The target is a DUF309 domain-containing protein from Paenibacillus.

Target sequence: MVYDRLYVAYLVYFNRDRDYFECHEVLEELWLSKERDPLYKALLQVAVGLYHFRNGNVRGALIMLEGAASRLRQYPDVTLGIHLTKLIRETEDYARKLKEYEQKPFPYYDLTIDIADEKLAEAVETASPDIKPNIPQRRGPCRQQSCRR

Starting binder: SEEEEARRLVRRLAEALRSGEINPQTLWERIEATVDADLIDFFAREYLSPEEYASMDPAERAFEVYSHFFILVFREARQ

Folding the sequences together gives this model.
């Protein structure tokens, strides 16, 4: 199976860089090019949910992660070369904890997408050197004087 | 137009974020306070597929739009 370069980039940004903003950027482009296929929308919402929570937005994170998990449940266990059921379970667990955040706060943590298809794993490995980290864009606007230079 | 209004709002929120007037934790609340129902509906129709739009109630559409605005503000603030 041949995988779209934007999808491969999404996986690199998600797993290697934890750059969920760039995950959104590349997968939004792919999603639009695929006539807004809900599968790609759901995958980008996983990243957007993590981006919200990493930026302290519990409500936005909950809404995005619940919506993503709900959409993803209609797809096969192995979908687009990844272990989708694992991702769904982890996303649902995350959302469940966020629902109780006021009573049981917990620290942010990353998710990792497990690649099932060897051809996708090869594509990710091959593409990784050419997909540069977008380090300045992984940080929000700097509020410290030393960052504003 | 709604596009022009949204662009001005995104720029204003991005400037507020850059200056420290608001922070990432309070940005969502500010978006909810400033993105009105007409703007929500306009962008829900532009951003969501027809199938997504039809399957959602107004609150669900609003949340999709708020999340989109959150990203747009960060995109603007990083430029």
């Amino acid at each position: 199976m041949v995988y779209d370069r934007l999808y491969v980039a999404y996986l690199v940004y998600f797993n290697r860089d934890r750059d969920y903003f760039e995950c959104h950027e590349v997968l939004e482009e792919l999603w639009l090019s695929k006539e807004r296929d809900p599968l790609y929308k759901a995958l980008l919402q996983v990243a957007v949910g993590l981006y919200h929570f990493r930026n302290g937005n519990v409500r936005g994170a909950l809404i995005m992660l619940e919506g993503a998990a709900s959409r993803l449940r209609q797809y096969p266990d192995v979908t687009l070369g990844i272990h989708l059921t694992k991702l769904i379970r982890e996303t649902e667990d995350y959302a469940r904890k966020l629902k109780e955040y006021e009573q049981k706060p917990f620290p942010y943590y990353d998710l990792t997408i497990d690649i099932a298809d060897e051809k996708l794993a090869e594509a990710v490995e091959t593409a990784s050197p050419d997909i540069k980290p977008n380090i300045p864009q992984r940080r929000g606007p700097c509020r410290q004087q030393s960052c504003r230079r | 137009s709604e596009e022009e209004e949204a662009r001005r709002l995104v720029r204003r929120l991005a400037e507020a974020l850059r200056s420290g007037e608001i922070n990432p934790q309070t940005l969502w609340e500010r978006i909810e306070a400033t993105v009105d129902a007409d703007l929500i509906d306009f962008f829900a129709r532009e951003y969501l597929s027809p199938e997504e739009y039809a399957s959602m109630d107004p609150a669900e559409r609003a949340f999709e739009v708020y999340s989109h605005f959150f990203i747009l503000v960060f995109r603007e603030a990083r430029q």

Every structure and binding outcome here is computed rather than measured.

## Trial 1: Positions 46, 49 and 75

With Glu46→Trp/Ser49→Glu/Arg75→His, the binder's predicted hold on the target loosens sharply. Binder Arg75 forms salt bridges with target Glu25 and Glu28. The shorter, mostly neutral histidine still rests against target Phe21 and adds a backbone hydrogen bond to target Tyr51, but the bridges disappear and the binder shifts. Lost charge pairing is a plausible cost, though the changes cannot be separated. The starting design remains the baseline.

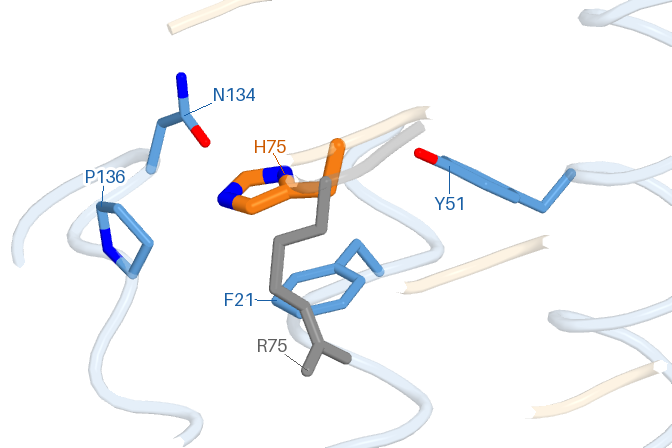
Arg75→His near target Phe21 and Tyr51, with the old binder laid onto the new pose, the old side chain gray, the new one orange and target residues blue. Throughout, dashed lines are the polar contacts of just the one model drawn; the discussion ignores those that don't recur across predictions.

## Trial 2: Positions 47, 64 and 78

The Tyr47→Arg/Glu64→Met/Arg78→Leu variant is predicted to lose a great deal of affinity. Binder residue 47 trades its contacts with target Trp31 and Arg36 for a salt bridge to target Glu28, which binder Arg75 stops bridging. An uncharged methionine cannot replace binder Glu64's polar links to target Lys41, Gln45 and Arg71, and binder residue 78 leaves target Phe21 for Arg138.

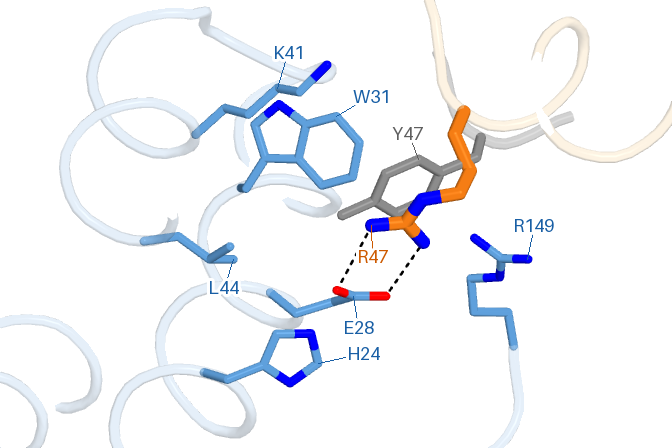
Tyr47→Arg beside target Glu28, Trp31 and Lys41.

## Trial 3: Positions 52, 63 and 77

For the binder carrying Glu52→Gln/Phe63→Leu/Ala77→Gln, modelled association is disfavored relative to the baseline. Glutamine keeps the shape of binder Glu52 without its charge, and the salt bridges to target Lys41 and Arg71 vanish, which may explain the setback. Binder Leu63 keeps contact with target Ile63 but not Arg59, while binder Gln77 finds no lasting partner.

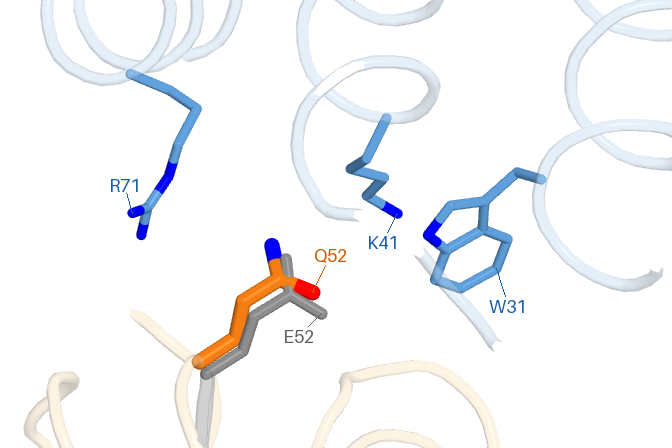
Glu52→Gln with target Trp31, Lys41 and Arg71.

## Trial 4: Position 46

With Glu46→Ile alone, the computed hold becomes far weaker. Binder Glu46 makes a backbone hydrogen bond to target Arg36, whereas the variant cannot be placed reliably on the target. A beta-branched side chain may sit poorly in this helix, but the contacts do not explain so large a loss.

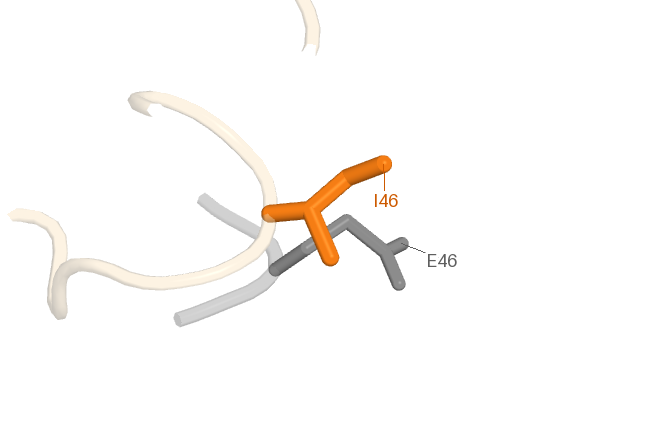
Glu46→Ile, with no target residue near enough to draw.

## Trial 5: Position 74

The Phe74→Tyr variant is expected to bind much more weakly. The new ring still lies against target Tyr51 and also meets target Phe21. Elsewhere, however, binder Glu46, Glu64 and Ser67 lose their hydrogen bonds to target Arg36, Gln45 and His52, respectively. Making room for the hydroxyl may disturb the fit across the interface.

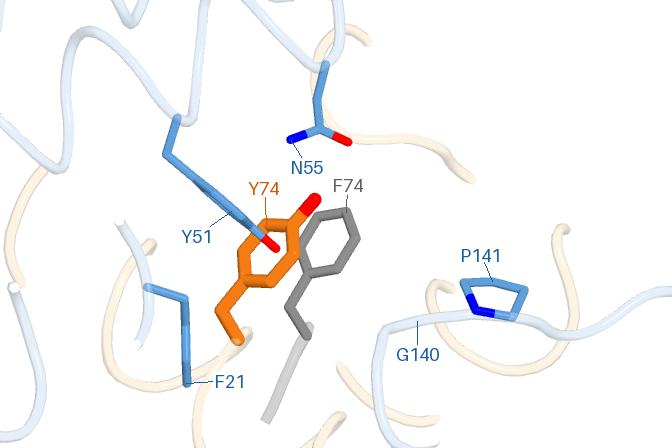
Phe74→Tyr among target Phe21, Tyr51 and Asn55.

## Trial 6: Positions 24, 47 and 71

For the binder with Pro24→Leu/Tyr47→Val/Ile71→His, predicted association is strongly disfavored. Binder Val47 only grazes target Trp31 and lacks tyrosine's backbone hydrogen bond to target Arg36. Binder His71 hydrogen bonds to target His24 and Glu25 but gives up target Tyr51, and the binder moves. The new polar contacts seem a poor trade for packing against aromatic rings.

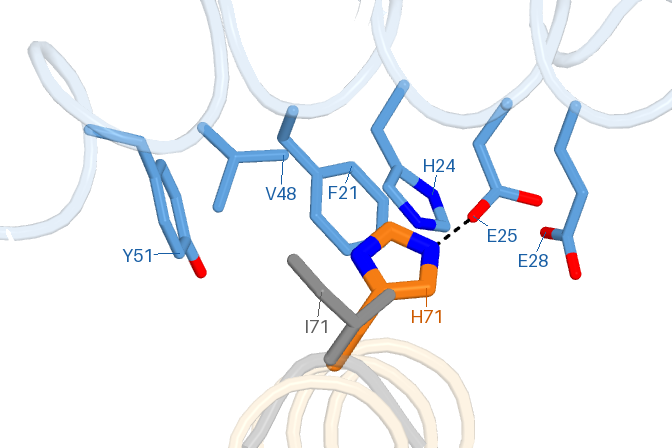
Ile71→His near target Phe21, His24, Glu25 and Tyr51.

## Trial 7: Positions 23, 32 and 46

With Asn23→Gly/Glu32→Lys/Glu46→Asp, the modelled grip slackens severely. No dependable arrangement of the complex emerges, so any explanation is tentative. Binder Glu32 pairs with target Arg59 in the baseline, and lysine would bring like charges together there. Glycine could also loosen the binder's loop, and aspartate generally suits helices less well than glutamate.

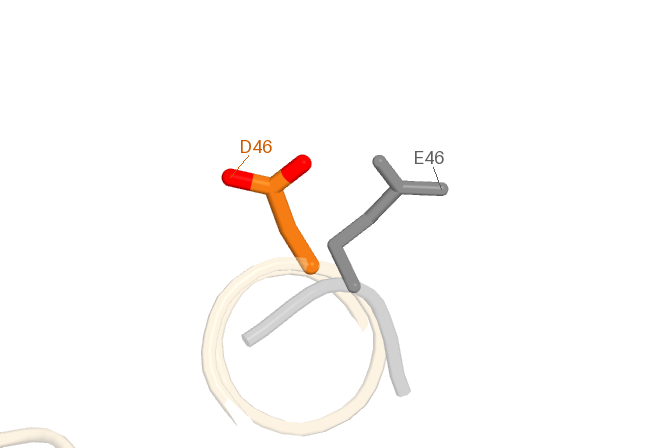
Glu46→Asp laid onto the earlier design's pose, with no target residue within drawing range.

## Trial 8: Position 70

The Phe70→Tyr variant is predicted to gain substantial affinity. Either ring nestles against target Tyr51 and His52, so the contacts offer no clear reason. The hydroxyl may suit the polar surroundings near target Asn55 and Asn57, although no new hydrogen bond appears. As the only change, Tyr70 earns the credit and joins the baseline.

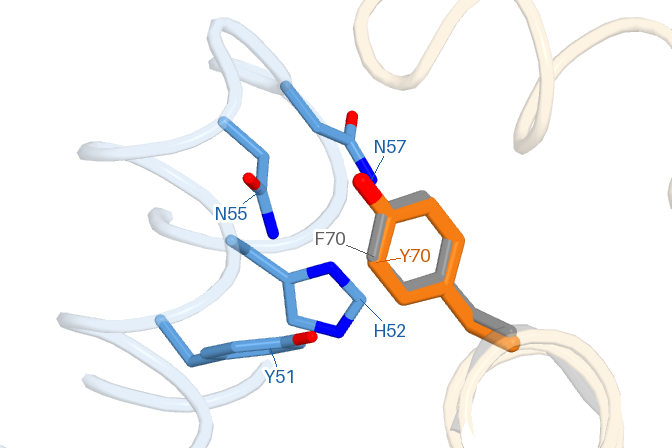
Phe70→Tyr with target Tyr51, His52, Asn55 and Asn57.

## Trial 9: Positions 17, 47 and 49

For the binder carrying Leu17→Ile/Tyr47→Arg/Ser49→Ala, computed association falls far below the baseline. Binder Arg47 again bridges to target Glu28 at the expense of contacts with target Trp31 and Arg36. Binder residues 17 and 49 also let go of target Pro141 and Arg36, respectively. Together with trials 2 and 6, this suggests that the patch around target Trp31 prefers an aromatic partner.

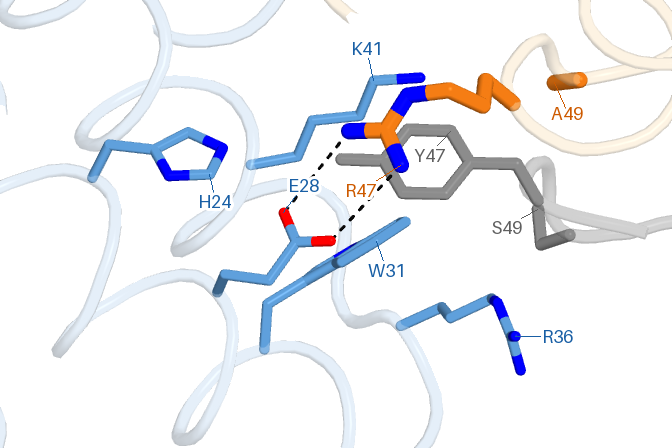
Tyr47→Arg/Ser49→Ala near target Glu28, Trp31, Arg36 and Lys41.

## Trial 10: Positions 24, 46 and 70

With Pro24→Ser/Glu46→Leu/Tyr70→Phe, the predicted hold weakens greatly. Binder Ser24 adds a hydrogen bond to the backbone of target Asn55, and binder Leu46 keeps the backbone bond to target Arg36, but binder Tyr47 loses its hydrogen bond to target Glu28. Undoing Tyr70 and replacing Glu46 probably both contribute, given the single changes at those binder positions.

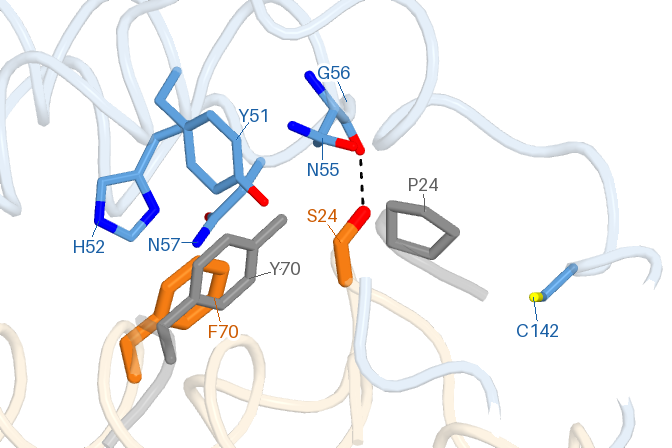
Pro24→Ser/Tyr70→Phe beside target Tyr51, His52 and Asn55.

## Trial 11: Positions 63, 71 and 78

The Phe63→Ala/Ile71→Val/Arg78→Phe variant is expected to give up considerable affinity. Binder Ala63 no longer reaches target Arg59, binder Val71 falls short of target Tyr51, and binder Phe78 settles against target Arg138 instead of Phe21. Thinner coverage of the target's aromatic residues is a reasonable explanation, although no single change can be blamed.

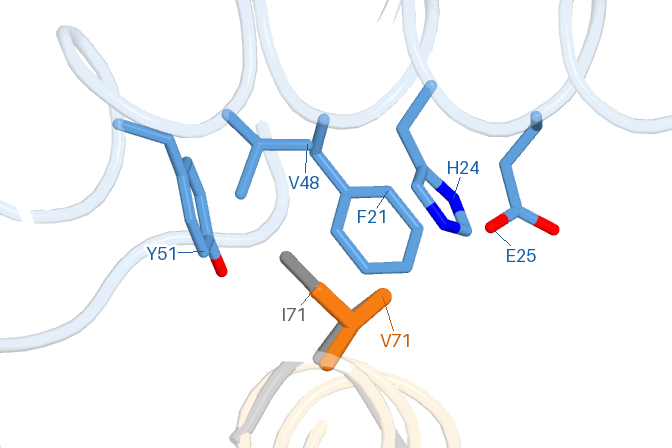
Ile71→Val with target Phe21, His24, Val48 and Tyr51.

## Trial 12: Positions 52, 68 and 77

For the binder with Glu52→Asp/His68→Lys/Ala77→Leu, modelled association is favored over the baseline. Where binder His68 only brushes target Glu28, the longer, positive lysine forms a salt bridge, a plausible source of the gain. Binder Asp52 keeps the bridge to target Arg71 but not Lys41, and binder Leu77 just skims target Arg143. All three changes carry forward.

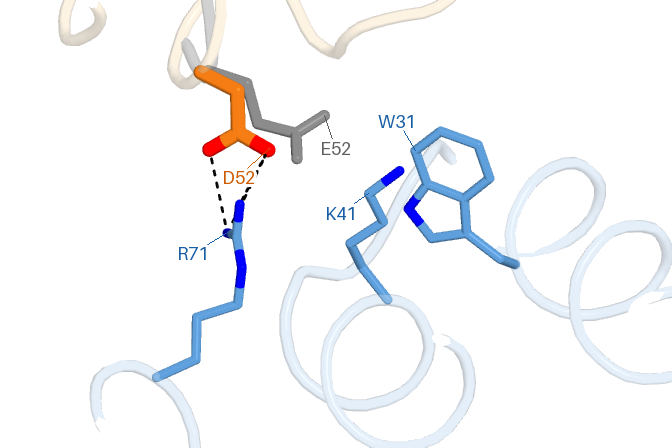
Glu52→Asp near target Trp31, Lys41 and Arg71.

## Trial 13: Position 16

With Ala16→Leu, the computed hold is essentially unchanged. This position in the binder's first helix makes no persistent contact with the target as either residue, so the extra bulk seems to have nothing to grip. The baseline keeps alanine.

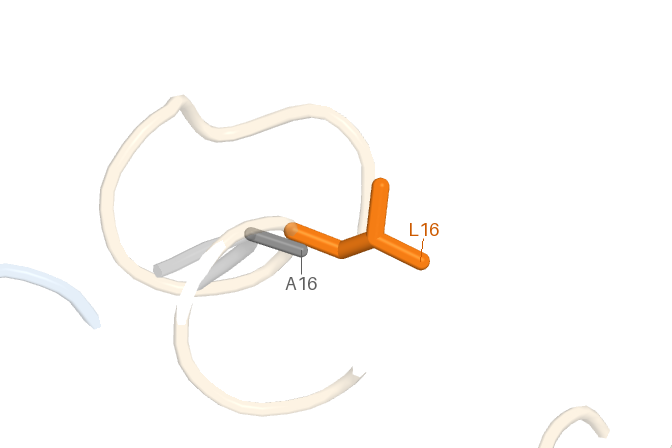
Ala16→Leu, with no target residue close enough to show.

## Trial 14: Positions 24, 46 and 70 again

The Pro24→Asp/Glu46→Tyr/Tyr70→Arg variant suffers a steep drop in predicted affinity. In the baseline, binder Pro24 rests on target Asn55, and binder Tyr70 lies against target Tyr51, His52 and Asn57. The variant's placement is too uncertain to read new contacts. Charges may be unwelcome at these sites, and replacing binder Glu46 is again suspect.

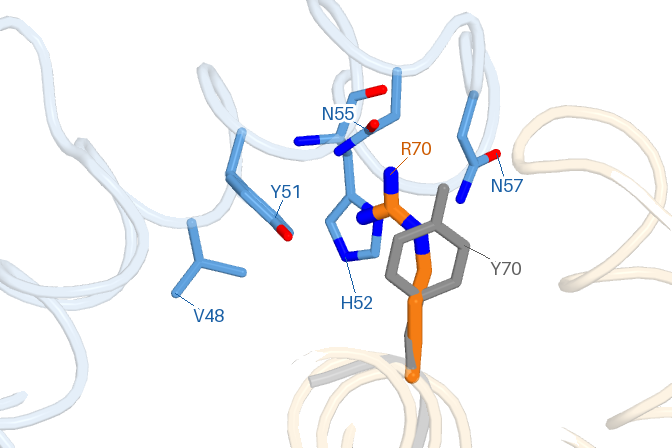
Tyr70→Arg laid onto the earlier design's pose, beside target Tyr51, His52 and Asn57.

## Trial 15: Positions 25, 63 and 71

For the binder carrying Gln25→Ala/Phe63→Asp/Ile71→Met, predicted association is more favorable than the baseline's. Binder Met71 keeps isoleucine's contacts with target Phe21, His24 and Tyr51 and also reaches target Val48, suggesting that a longer, flexible side chain fills this pocket better. Binder Ala25 gains a backbone-to-backbone hydrogen bond with target Asn55. Binder Asp63 still touches target Ile63, so a ring appears dispensable there. The changes share the credit and enter the baseline together.

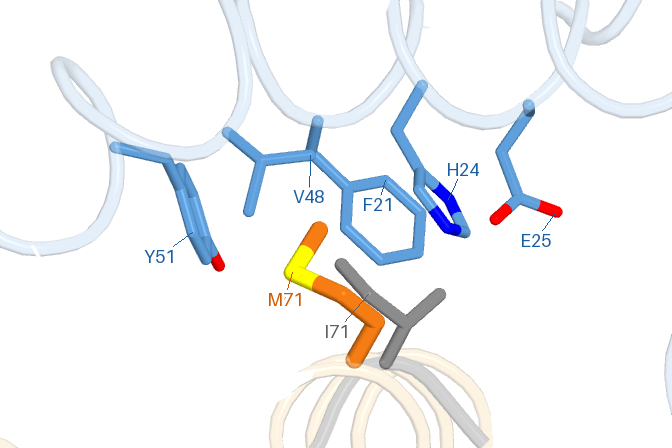
Ile71→Met among target Phe21, His24, Val48 and Tyr51.

## Trial 16: Positions 3, 48 and 78

With Glu3→His/Leu48→Tyr/Arg78→Gly, the modelled hold loosens. Binder Tyr48 gains packing against target Trp31 and a hydrogen bond to target Lys41, but binder Ser49 and Asp52 lose target Arg36 and Arg71, respectively. Binder Gly78 gives up target Phe21 and may weaken its own helix, while binder residue 3 stays off the interface. The losses apparently outweigh the new contacts.

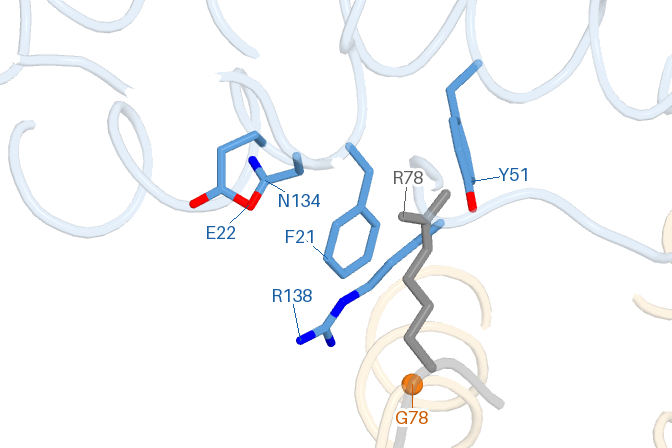
Arg78→Gly with target Phe21, Glu22 and Arg138.

## Trial 17: Positions 52, 59 and 74

The Asp52→Glu/Ala59→Gln/Phe74→Met variant is expected to keep about the baseline's affinity. Binder Glu52 recovers the bridge to target Lys41, and binder Met74 covers target Phe21 and Tyr51 as phenylalanine does. Binder Gln59 hardly reaches target Arg59, and binder Met71 slips off target Val48. Small gains and losses may cancel, and the baseline stands.

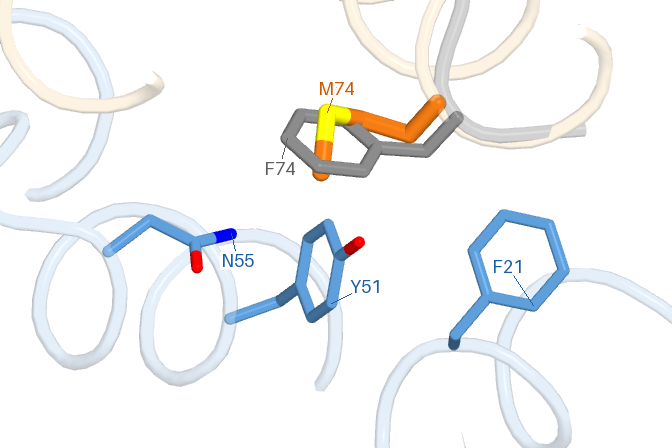
Phe74→Met beside target Phe21, Tyr51 and Asn55.

## The resulting design

The best design overall comes from trial 15 and is predicted to bind far better than the start. It carries Gln25→Ala/Glu52→Asp/Phe63→Asp/His68→Lys/Phe70→Tyr/Ile71→Met/Ala77→Leu.

Final binder: SEEEEARRLVRRLAEALRSGEINPATLWERIEATVDADLIDFFAREYLSPEDYASMDPAERADEVYSKFYMLVFRELRQ

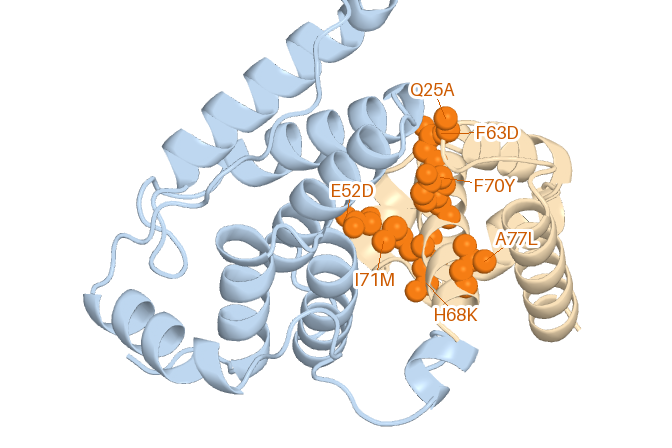
The whole final complex, with the target pale blue, the binder pale orange and side chains that differ from the start as orange spheres.

## What this target wants

The predictions favor a binder whose fifth helix covers target Phe21, Val48, Tyr51 and His52. Tyrosine at binder position 70 is the only gain traced to a single change. Binder position 71 appears to suit a nonpolar side chain that reaches target Tyr51, such as methionine or isoleucine. Binder position 74 accepts phenylalanine or, apparently, methionine, but fares badly with tyrosine.

Around that core, the predictions favor matched charges. Binder Lys68 and Arg75 face the target's acidic Glu25 and Glu28 patch, acids at binder positions 52 and 64 face target Arg71 and Lys41, and binder Glu32 pairs with target Arg59. Packing completes the interface, with binder Trp28 against target His52, binder Tyr47 against target Trp31 and binder Arg78 against target Phe21.

The predictions argue against removing those charges or replacing binder Tyr47 or Arg78, though that evidence comes from combined changes. They also favor leaving binder Glu46 alone: every variant that replaces it fares far worse, even when its backbone hydrogen bond survives.